The starting design was an antibody Fv modelled against the signal recognition particle 19 kDa protein of Aciduliprofundum.

Target sequence: MSVIIYPAYFNIHYSRKQGRRVPKNLAFDPKLETIAKAARELGYEVEIEPDKRYPRFWWSERGRIIIDTDEPKNEVIKKIARKIRNV

Starting design: VH: EVQLQQSGAELVKPGASVKLSCTASGFSITYIGMHWVKQRPEQGLEWIGRIIAVKSNTKYDPKFQGKATITADTSSNAAYLQLSSLTSEDTAVYFCARYDDLLDYWGQGTLVTVSS VL: DIVLTQSPASLAVSLGQRATISCRASESVTSDDVRLLHWYQQKPGQPPKLLIYRASNLQSGIPTRFSGSGSRTDFTLTINPVEADDVATYYCQQSFRTIRAFGGGTKLEIK

This is the structural model for those sequences.
Amino acid sequence: MSVIIYPAYFNIHYSRKQGRRVPKNLAFDPKLETIAKAARELGYEVEIEPDKRYPRFWWSERGRIIIDTDEPKNEVIKKIARKIRNV
Amino acid sequence: EVQLQQSGAELVKPGASVKLSCTASGFSITYIGMHWVKQRPEQGLEWIGRIIAVKSNTKYDPKFQGKATITADTSSNAAYLQLSSLTSEDTAVYFCARYDDLLDYWGQGTLVTVSS
Amino acid sequence: DIVLTQSPASLAVSLGQRATISCRASESVTSDDVRLLHWYQQKPGQPPKLLIYRASNLQSGIPTRFSGSGSRTDFTLTINPVEADDVATYYCQQSFRTIRAFGGGTKLEIK
């Protein structure tokens, strides 16, 4: 199963309405490369689309990550956030 | 430069086991999926499975469970494919490939011939 | 497990003409708008070589006469114009599921 991860999910400067999907204490100023590196260190295979934007969020950062996992998307998001935040 | 160097051809008897190697250079396999693909003579490609070394995270096609065992050694920067209880159906070329975003680099293949 | 069905199994095309190869997946290989279907070329005695990734993106070093299209379950590789160097077998491959799958292959020959 593949889950699609957007940098906006972690962006400390975004509201939940603007696409953030983690609490602010797990949020940060996202970089695509940092998210991809964390996912690989957690043992996921990843694909990177560096210039894609979702049309619904045209104002967000470029890029997205495709993660090969059977885990629920919300759990993957939290694991990546905790890994990057070192908690 | 990224390269995957596979071990040499194997001639083995039915019922034996064989262990093939795929040594990576130009990158570390630690966080990269190392995939194995079988191709019988004049046949198509069959995905066997892959390993991500950092957590020994393996996945196999059900057709190869019990036949194939994939391992990795980060100190030698190599992935391995062990095939057990060999039959004539296991006569094939076995490729390794790395998964860095895509299956972008492939080894040269190792021919395994199972004959009496 | 996802089954990829390629058609035709073999194809003979005159030099300079268009070749069209189909790949049908048993279930959608598209997540959001990401199409996790790839195309490989394999010449005899060689490992496979990536041509097209994520349905329509041309891999570095691959001629623009190769193109890909499609979505969900139905995908197409197009070679136009066909050249002598294109004699090979072509495979589709999905990365939508952790258990990967290849299509059965399409052998391209020159008429």
């Amino acid at each position: 199963m593949s889950v699609i991860i957007y940098p906006a999910y972690f962006n400390i400067h975004y509201s939940r309405k603007q696409g953030r999907r983690v609490p602010k204490n797990l949020a940060f100023d996202p970089k695509l490369e940092t998210i991809a590196k964390a996912a690989r260190e957690l043992g996921y295979e990843v694909e990177i689309e560096p210039d894609k934007r979702y049309p619904r969020f045209w104002w967000s950062e470029r890029g997205r990550i495709i993660i090969d996992t059977d885990e629920p998307k919300n759990e993957v998001i939290k694991k990546i956030a905790r890994k990057i935040r070192n908690v | 430069e990224v390269q995957l160097q596979q071990s040499g051809a194997e001639l083995v008897k039915p019922g034996a086991s064989v262990k093939l190697s795929c040594t990576a250079s130009g990158f570390s396999i630690t966080y990269i999926g190392m995939h194995w693909v079988k191709q019988r003579p004049e046949q198509g490609l069959e995905w066997i499975g892959r390993i991500i070394a950092v957590k020994s995270n393996t996945k196999y096609d059900p057709k190869f469970q019990g036949k194939a065992t994939i391992t990795a050694d980060t100190s030698s920067n190599a992935a391995y494919l062990q095939l057990s209880s060999l039959t004539s159906e296991d006569t094939a070329v076995y490729f390794c490939a790395r998964y860095d975003d895509l299956l972008d680099y492939w080894g040269q293949g190792t021919l395994v011939t199972v004959s009496s | 497990d996802i089954v990829l069905t390629q058609s035709p199994a073999s194809l003979a095309v005159s030099l300079g003409q268009r070749a069209t190869i189909s790949c049908r997946a048993s279930e959608s290989v598209t997540s959001d708008d990401v199409r996790l279907l790839h195309w490989y070329q394999q010449k005899p005695g060689q490992p496979p070589k990536l041509l097209i990734y994520r349905a329509s993106n041309l891999q570095s070093g691959i001629p623009t006469r190769f193109s890909g299209s499609g979505s969900r379950t139905d995908f197409t590789l197009t070679i136009n114009p066909v050249e002598a160097d294109d004699v090979a077998t072509y495979y589709c491959q999905q990365s939508f599921r952790t258990i990967r799958a290849f299509g059965g292959g399409t052998k391209l020959e020159i008429k």

Residues are numbered sequentially along each chain, not by an antibody numbering scheme. All structures here were computed, and every statement about binding is a prediction from those models, not a measurement.

The heavy chain lay against the target's helical residues Arg40 and Glu41 and the loop that follows, from Gly43 to Glu45. The light chain covered strand residues including Ser2, Ile4, Arg64 and Ile66. Both chains met an acidic stretch formed by the target's Glu45, Glu47 and Glu49. This design was the first running best.

## Candidate 1: light-chain F96Y

Light-chain F96Y left predicted binding about the same. In CDR-L3, Phe96 had hydrogen-bonded through its backbone to the target's Met1 and Ser2, whereas Tyr96 kept only the Met1 link. The added hydroxyl found no target partner, and the running best stood.

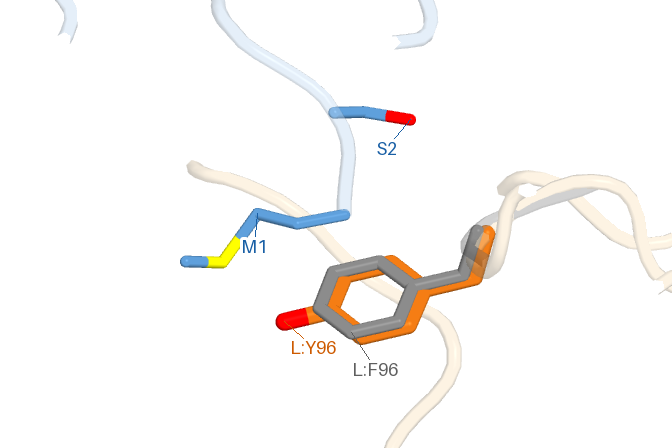
Light-chain F96Y beside target Met1 and Ser2, with the old side chain gray, the new one orange and target residues blue. Only one of the repeated predictions is pictured each time, with dashes for its possible hydrogen bonds; the text follows the consensus of the predictions, so the two can differ.

## Candidate 2: heavy-chain Y99F

With heavy-chain Y99F, the modelled interaction got stronger, and the candidate became the running best. Tyr99 in CDR-H3 had rested against the target's Glu45 and Glu47 and hydrogen-bonded to Glu47, while Phe99 only grazed Glu45. Elsewhere, heavy-chain Lys55 reached target Leu42 and light-chain Thr98 bonded to target Asp70, although other light-chain hydrogen bonds disappeared. The local contacts did not explain the gain; perhaps the smaller side chain let the interface settle differently.

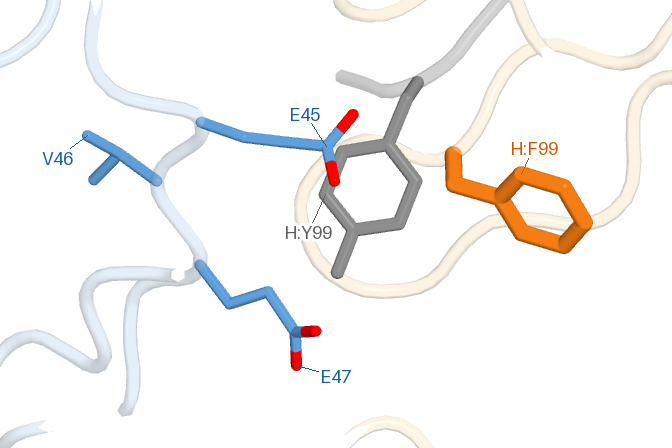
Heavy-chain Y99F with target Glu45, Val46 and Glu47.

## Candidate 3: heavy-chain K55R

The calculation was indifferent to heavy-chain K55R, which was not kept. Lys55 in CDR-H2 had leaned on the target's Leu42, and arginine instead hydrogen-bonded to the backbone of Glu41. The positive charge remained, and one contact apparently substituted for the other.

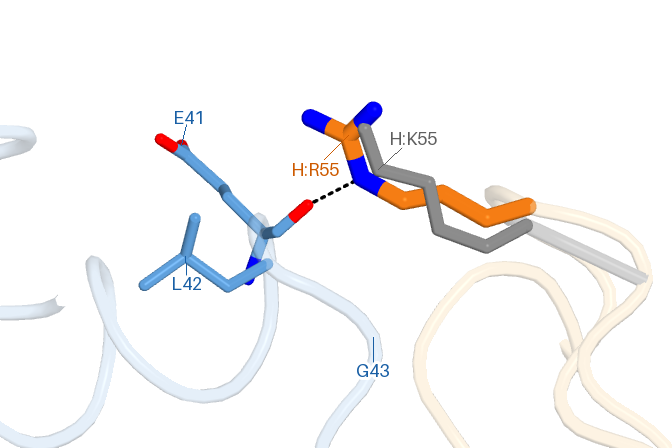
Heavy-chain K55R with target Glu41, Leu42 and Gly43.

## Candidate 4: heavy-chain K55W

Heavy-chain K55W was predicted to bind about as well as the running best, which stayed in place. Tryptophan also traded the Leu42 contact for a hydrogen bond to the target's Glu41 backbone, while heavy-chain Ile52 lost touch with target Gly43. A large, uncharged ring served as well as lysine, suggesting that the charge was dispensable.

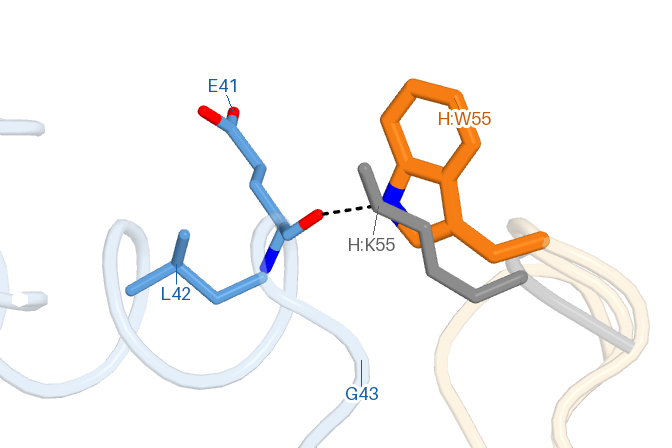
Heavy-chain K55W with target Glu41, Leu42 and Gly43.

## Candidate 5: light-chain S31Q

Light-chain S31Q weakened the modelled interaction and was dropped. Ser31 in CDR-L1 had touched the target's Ile4 and hydrogen-bonded to the Ser2 backbone. Glutamine kept only the Ile4 contact, and neighbouring light-chain Asp32 lost both Ile4 and a salt bridge to target Lys73. New backbone hydrogen bonds in CDR-L3 did not compensate. Glutamine was probably too long to bond where serine's hydroxyl had.

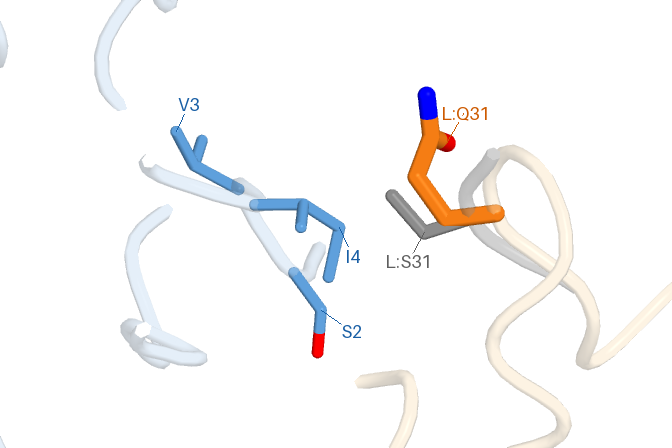
Light-chain S31Q with target Ser2, Val3 and Ile4.

## Candidate 6: heavy-chain K55L

Predicted binding held level with heavy-chain K55L, so the running best was unchanged. Where lysine had lain against the target's Leu42, leucine merely brushed Leu42 and Gly43. Loosening this contact had no evident cost, implying that it contributed little.

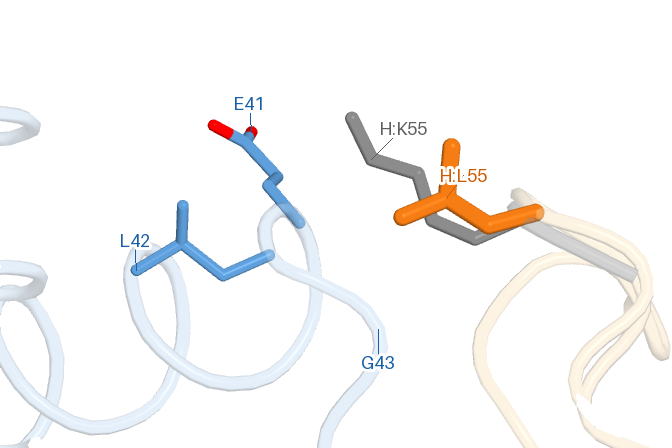
Heavy-chain K55L with target Glu41, Leu42 and Gly43.

## Candidate 7: light-chain V34I

The calculation disfavored light-chain V34I, and valine was retained. Val34 in CDR-L1 had contacted the target's Ile4, and isoleucine extended to Arg64 and Ile66 as well. However, light-chain Arg54 lost its contact with Ile66, Phe96 stopped packing against Met1, and Asp32 lost its salt bridge to Lys73. The extra carbon may have crowded its neighbours, offsetting its own wider reach.

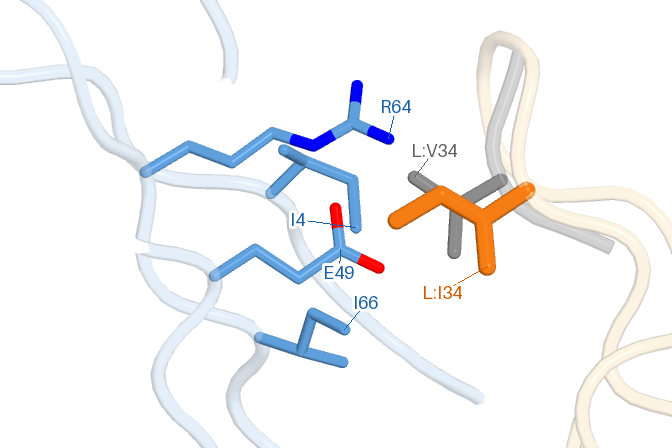
Light-chain V34I with target Ile4, Glu49, Arg64 and Ile66.

## Candidate 8: light-chain R54T

Light-chain R54T was predicted to bind far worse and was discarded. Arg54 in CDR-L2 had formed salt bridges with the target's Glu47 and Glu49 and lain against Ile66. With threonine, the complex could not be placed reliably, so there were no new contacts to read. A short, neutral side chain presumably could neither reach these glutamates nor balance their charge.

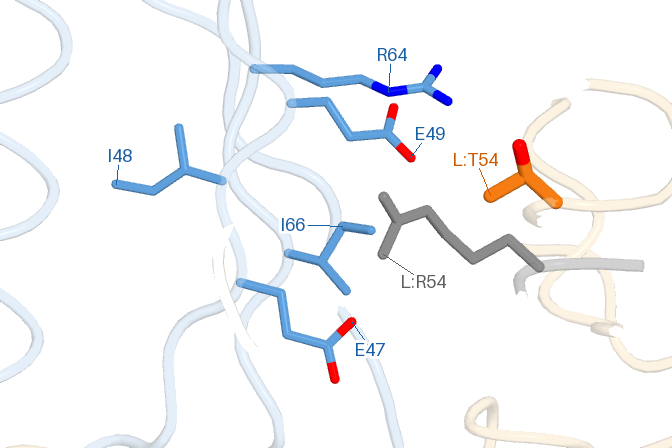
Light-chain R54T with target Glu47, Ile48, Glu49, Arg64 and Ile66.

## Candidate 9: heavy-chain G33P

Under heavy-chain G33P, the modelled interaction became far weaker, and the change was rejected. Gly33 in CDR-H1 had only skimmed the target's Glu45, and the proline variant gave no trustworthy binding arrangement. Such a light contact could not explain the loss. Proline adds bulk and restricts the backbone, so it may have distorted the loop or crowded Glu45.

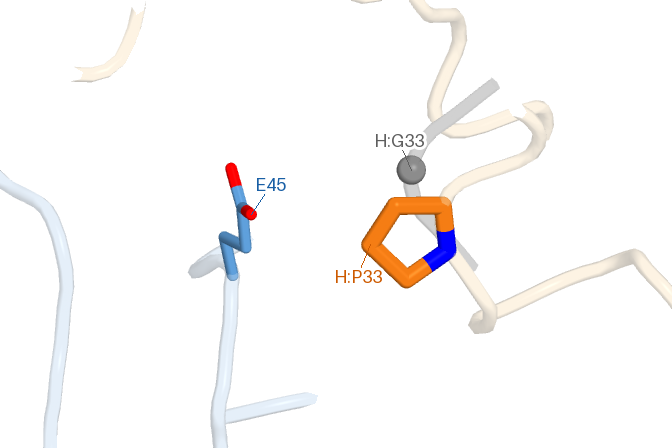
Heavy-chain G33P with target Glu45.

## Candidate 10: light-chain D33A

Light-chain D33A was predicted to bind worse and was not carried forward. Asp33 in CDR-L1 had formed a salt bridge with the target's Arg64, whereas alanine made no persistent contact. Losing that charge pair was the likely cause, and a regained backbone bond between light-chain Phe96 and target Met1 did not make up for it.

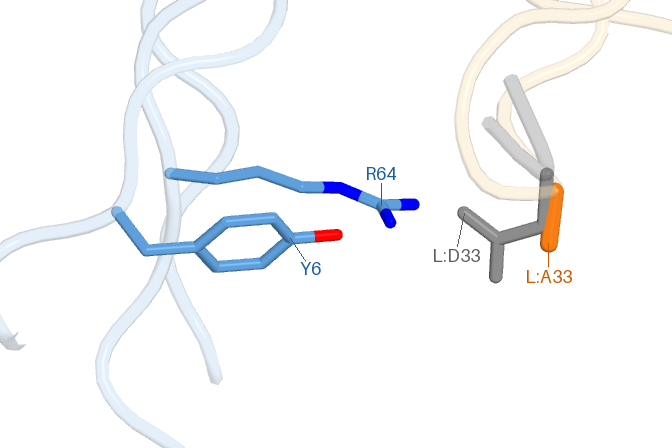
Light-chain D33A with target Tyr6 and Arg64.

## Candidate 11: heavy-chain I52E

The calculation strongly disfavored heavy-chain I52E, leaving the running best intact. Ile52 in CDR-H2 had nestled against the target's Gly43, Tyr44 and Glu45. No dependable model of the complex emerged with glutamate. The change probably replaced useful nonpolar packing with a negative charge repelled by Glu45.

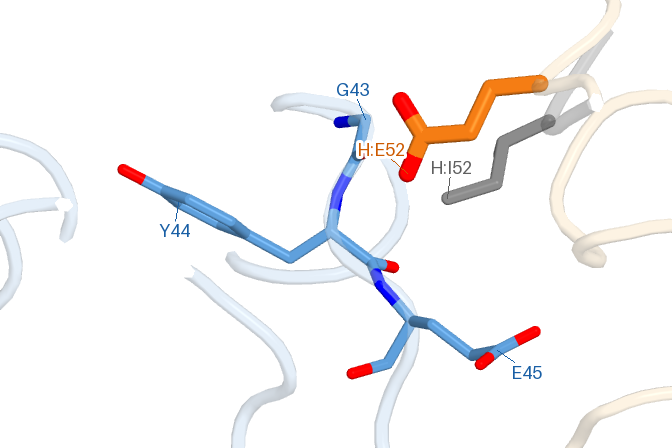
Heavy-chain I52E laid onto the earlier design's pose, with target Gly43, Tyr44 and Glu45.

## Candidate 12: heavy-chain D101N

Heavy-chain D101N strengthened the modelled interaction, giving a new running best that also carried Y99F. Asp101 in CDR-H3 had been only marginally in contact with the target's Glu47 and Ile48. Asparagine settled against Glu47 and hydrogen-bonded to the Ile48 backbone. Heavy-chain Phe99 also reached Glu47, and light-chain Asp32 exchanged target Lys73 for Tyr6 and Arg56. Asparagine keeps aspartate's size without its charge, which plausibly relieved repulsion from Glu47.

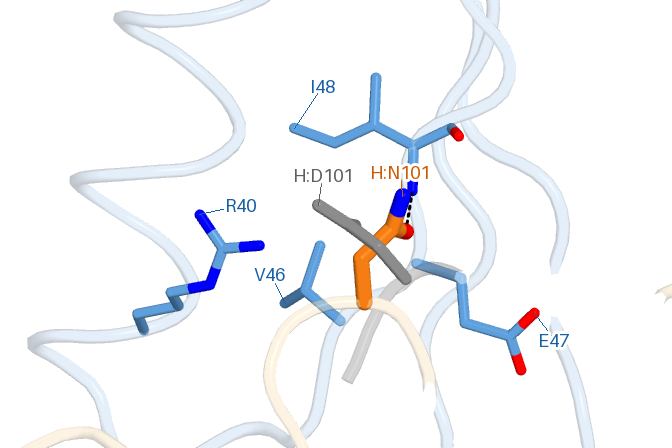
Heavy-chain D101N with target Arg40, Val46, Glu47 and Ile48.

## Candidate 13: light-chain L36Y

With light-chain L36Y, the design was predicted to bind worse, so leucine stayed. Leu36 in CDR-L1 had sat against the target's Ile66, and tyrosine touched Ser2 as well. Meanwhile, light-chain Ser31 lost its hold on Ser2 and Ile4, and Asp32 lost its hydrogen bond to Tyr6. The bulky ring seemed to push the rest of the loop out of position.

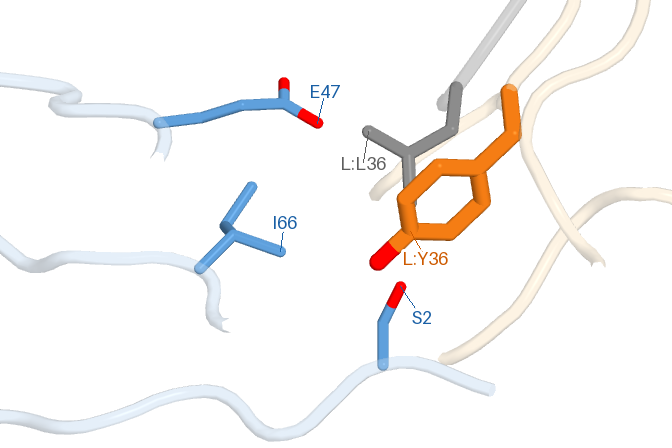
Light-chain L36Y with target Ser2, Glu47 and Ile66.

## Candidate 14: heavy-chain K55I

Heavy-chain K55I was neither favored nor disfavored, and it was not adopted. Isoleucine contacted the target's Gly43 in place of Leu42, while light-chain Phe96 stopped packing against Met1. Charged, aromatic and aliphatic residues had now all fared alike at position 55, as expected for a site at the rim of an interface.

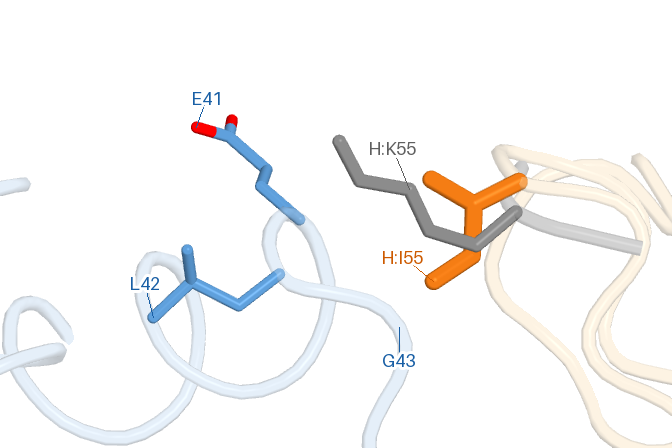
Heavy-chain K55I with target Glu41, Leu42 and Gly43.

## Candidate 15: light-chain D32N

The modelled interaction got weaker with light-chain D32N, and aspartate was kept. Asp32 in CDR-L1 had touched the target's Ile4, hydrogen-bonded to Tyr6 and formed a salt bridge with Arg56. Asparagine only grazed Ile4, and light-chain Ser31 lost Ile4 too. This was the same substitution as in candidate 12, but here the negative charge had a basic partner, which probably explained the opposite result.

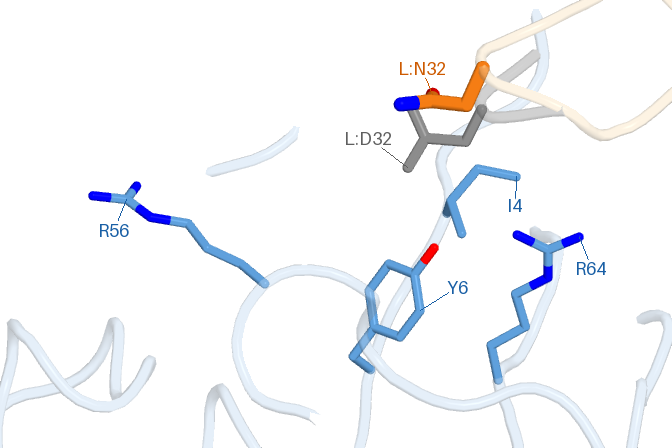
Light-chain D32N with target Ile4, Tyr6, Arg56 and Arg64.

## Candidate 16: heavy-chain F99H

The calculation favored heavy-chain F99H, which became the running best. Histidine preserved phenylalanine's packing against the target's Glu45 and Glu47 and added a hydrogen bond to Glu47, although light-chain Asp32 lost its salt bridge to Arg56. The original tyrosine had also bonded to Glu47, so that bond alone could not explain the preference. A compact polar ring may fit best between these glutamates, though histidine was tried only alongside Asn101.

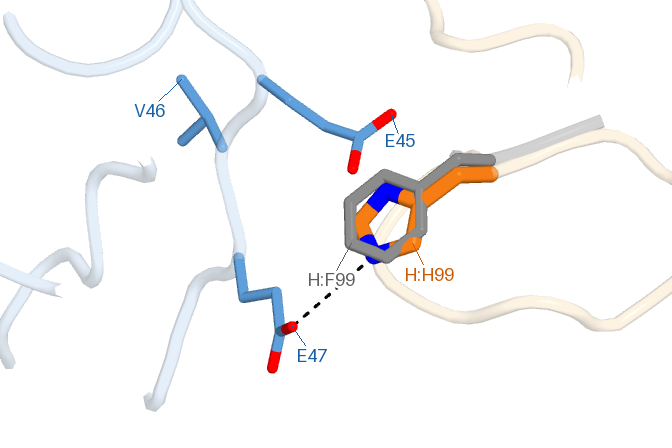
Heavy-chain F99H with target Glu45, Val46 and Glu47.

## The final design and what the target wants

The best design overall was candidate 16, which differed from the start by heavy-chain Y99H/D101N. It was predicted to bind far better than the starting design, with moderate confidence in the modelled interface.

Final design: VH: EVQLQQSGAELVKPGASVKLSCTASGFSITYIGMHWVKQRPEQGLEWIGRIIAVKSNTKYDPKFQGKATITADTSSNAAYLQLSSLTSEDTAVYFCARHDNLLDYWGQGTLVTVSS VL: DIVLTQSPASLAVSLGQRATISCRASESVTSDDVRLLHWYQQKPGQPPKLLIYRASNLQSGIPTRFSGSGSRTDFTLTINPVEADDVATYYCQQSFRTIRAFGGGTKLEIK

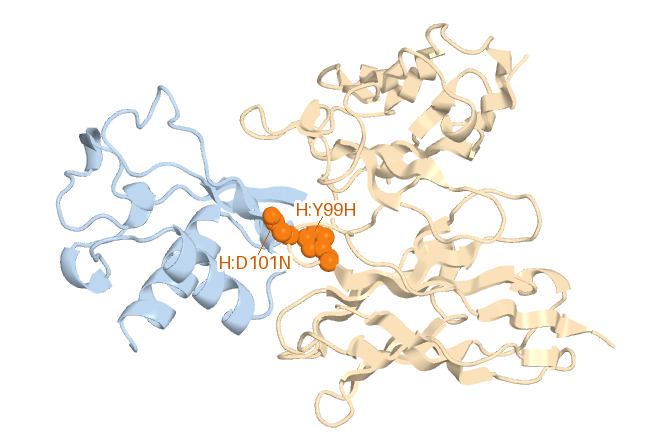
The whole final complex, with the target pale blue, the binder pale orange and side chains that differ from the start as orange spheres.

Along the target's acidic stretch, the predictions favored positive or neutral partners: light-chain Arg54 spanning Glu47 and Glu49, a compact hydrogen-bonding ring at heavy-chain 99, and a neutral amide at heavy-chain 101. Near Glu45, they preferred nonpolar Ile52 and small, flexible Gly33 in the heavy chain. Heavy-chain His35 and light-chain Arg100 also engaged Glu45, but were never varied.

On the face around the target's Ile4, Tyr6, Arg64 and Ile66, the predictions favored aspartates at light-chain 32 and 33, with modestly sized Ser31, Val34 and Leu36 around them. Heavy-chain 55 and light-chain 96 tolerated the changes tried without any gain.

The predictions argued against negative charge beside Glu45 or Glu47, removal of the light chain's charge-paired arginine or aspartates, proline at heavy-chain 33, and added bulk in CDR-L1, even where a larger side chain touched more of the target.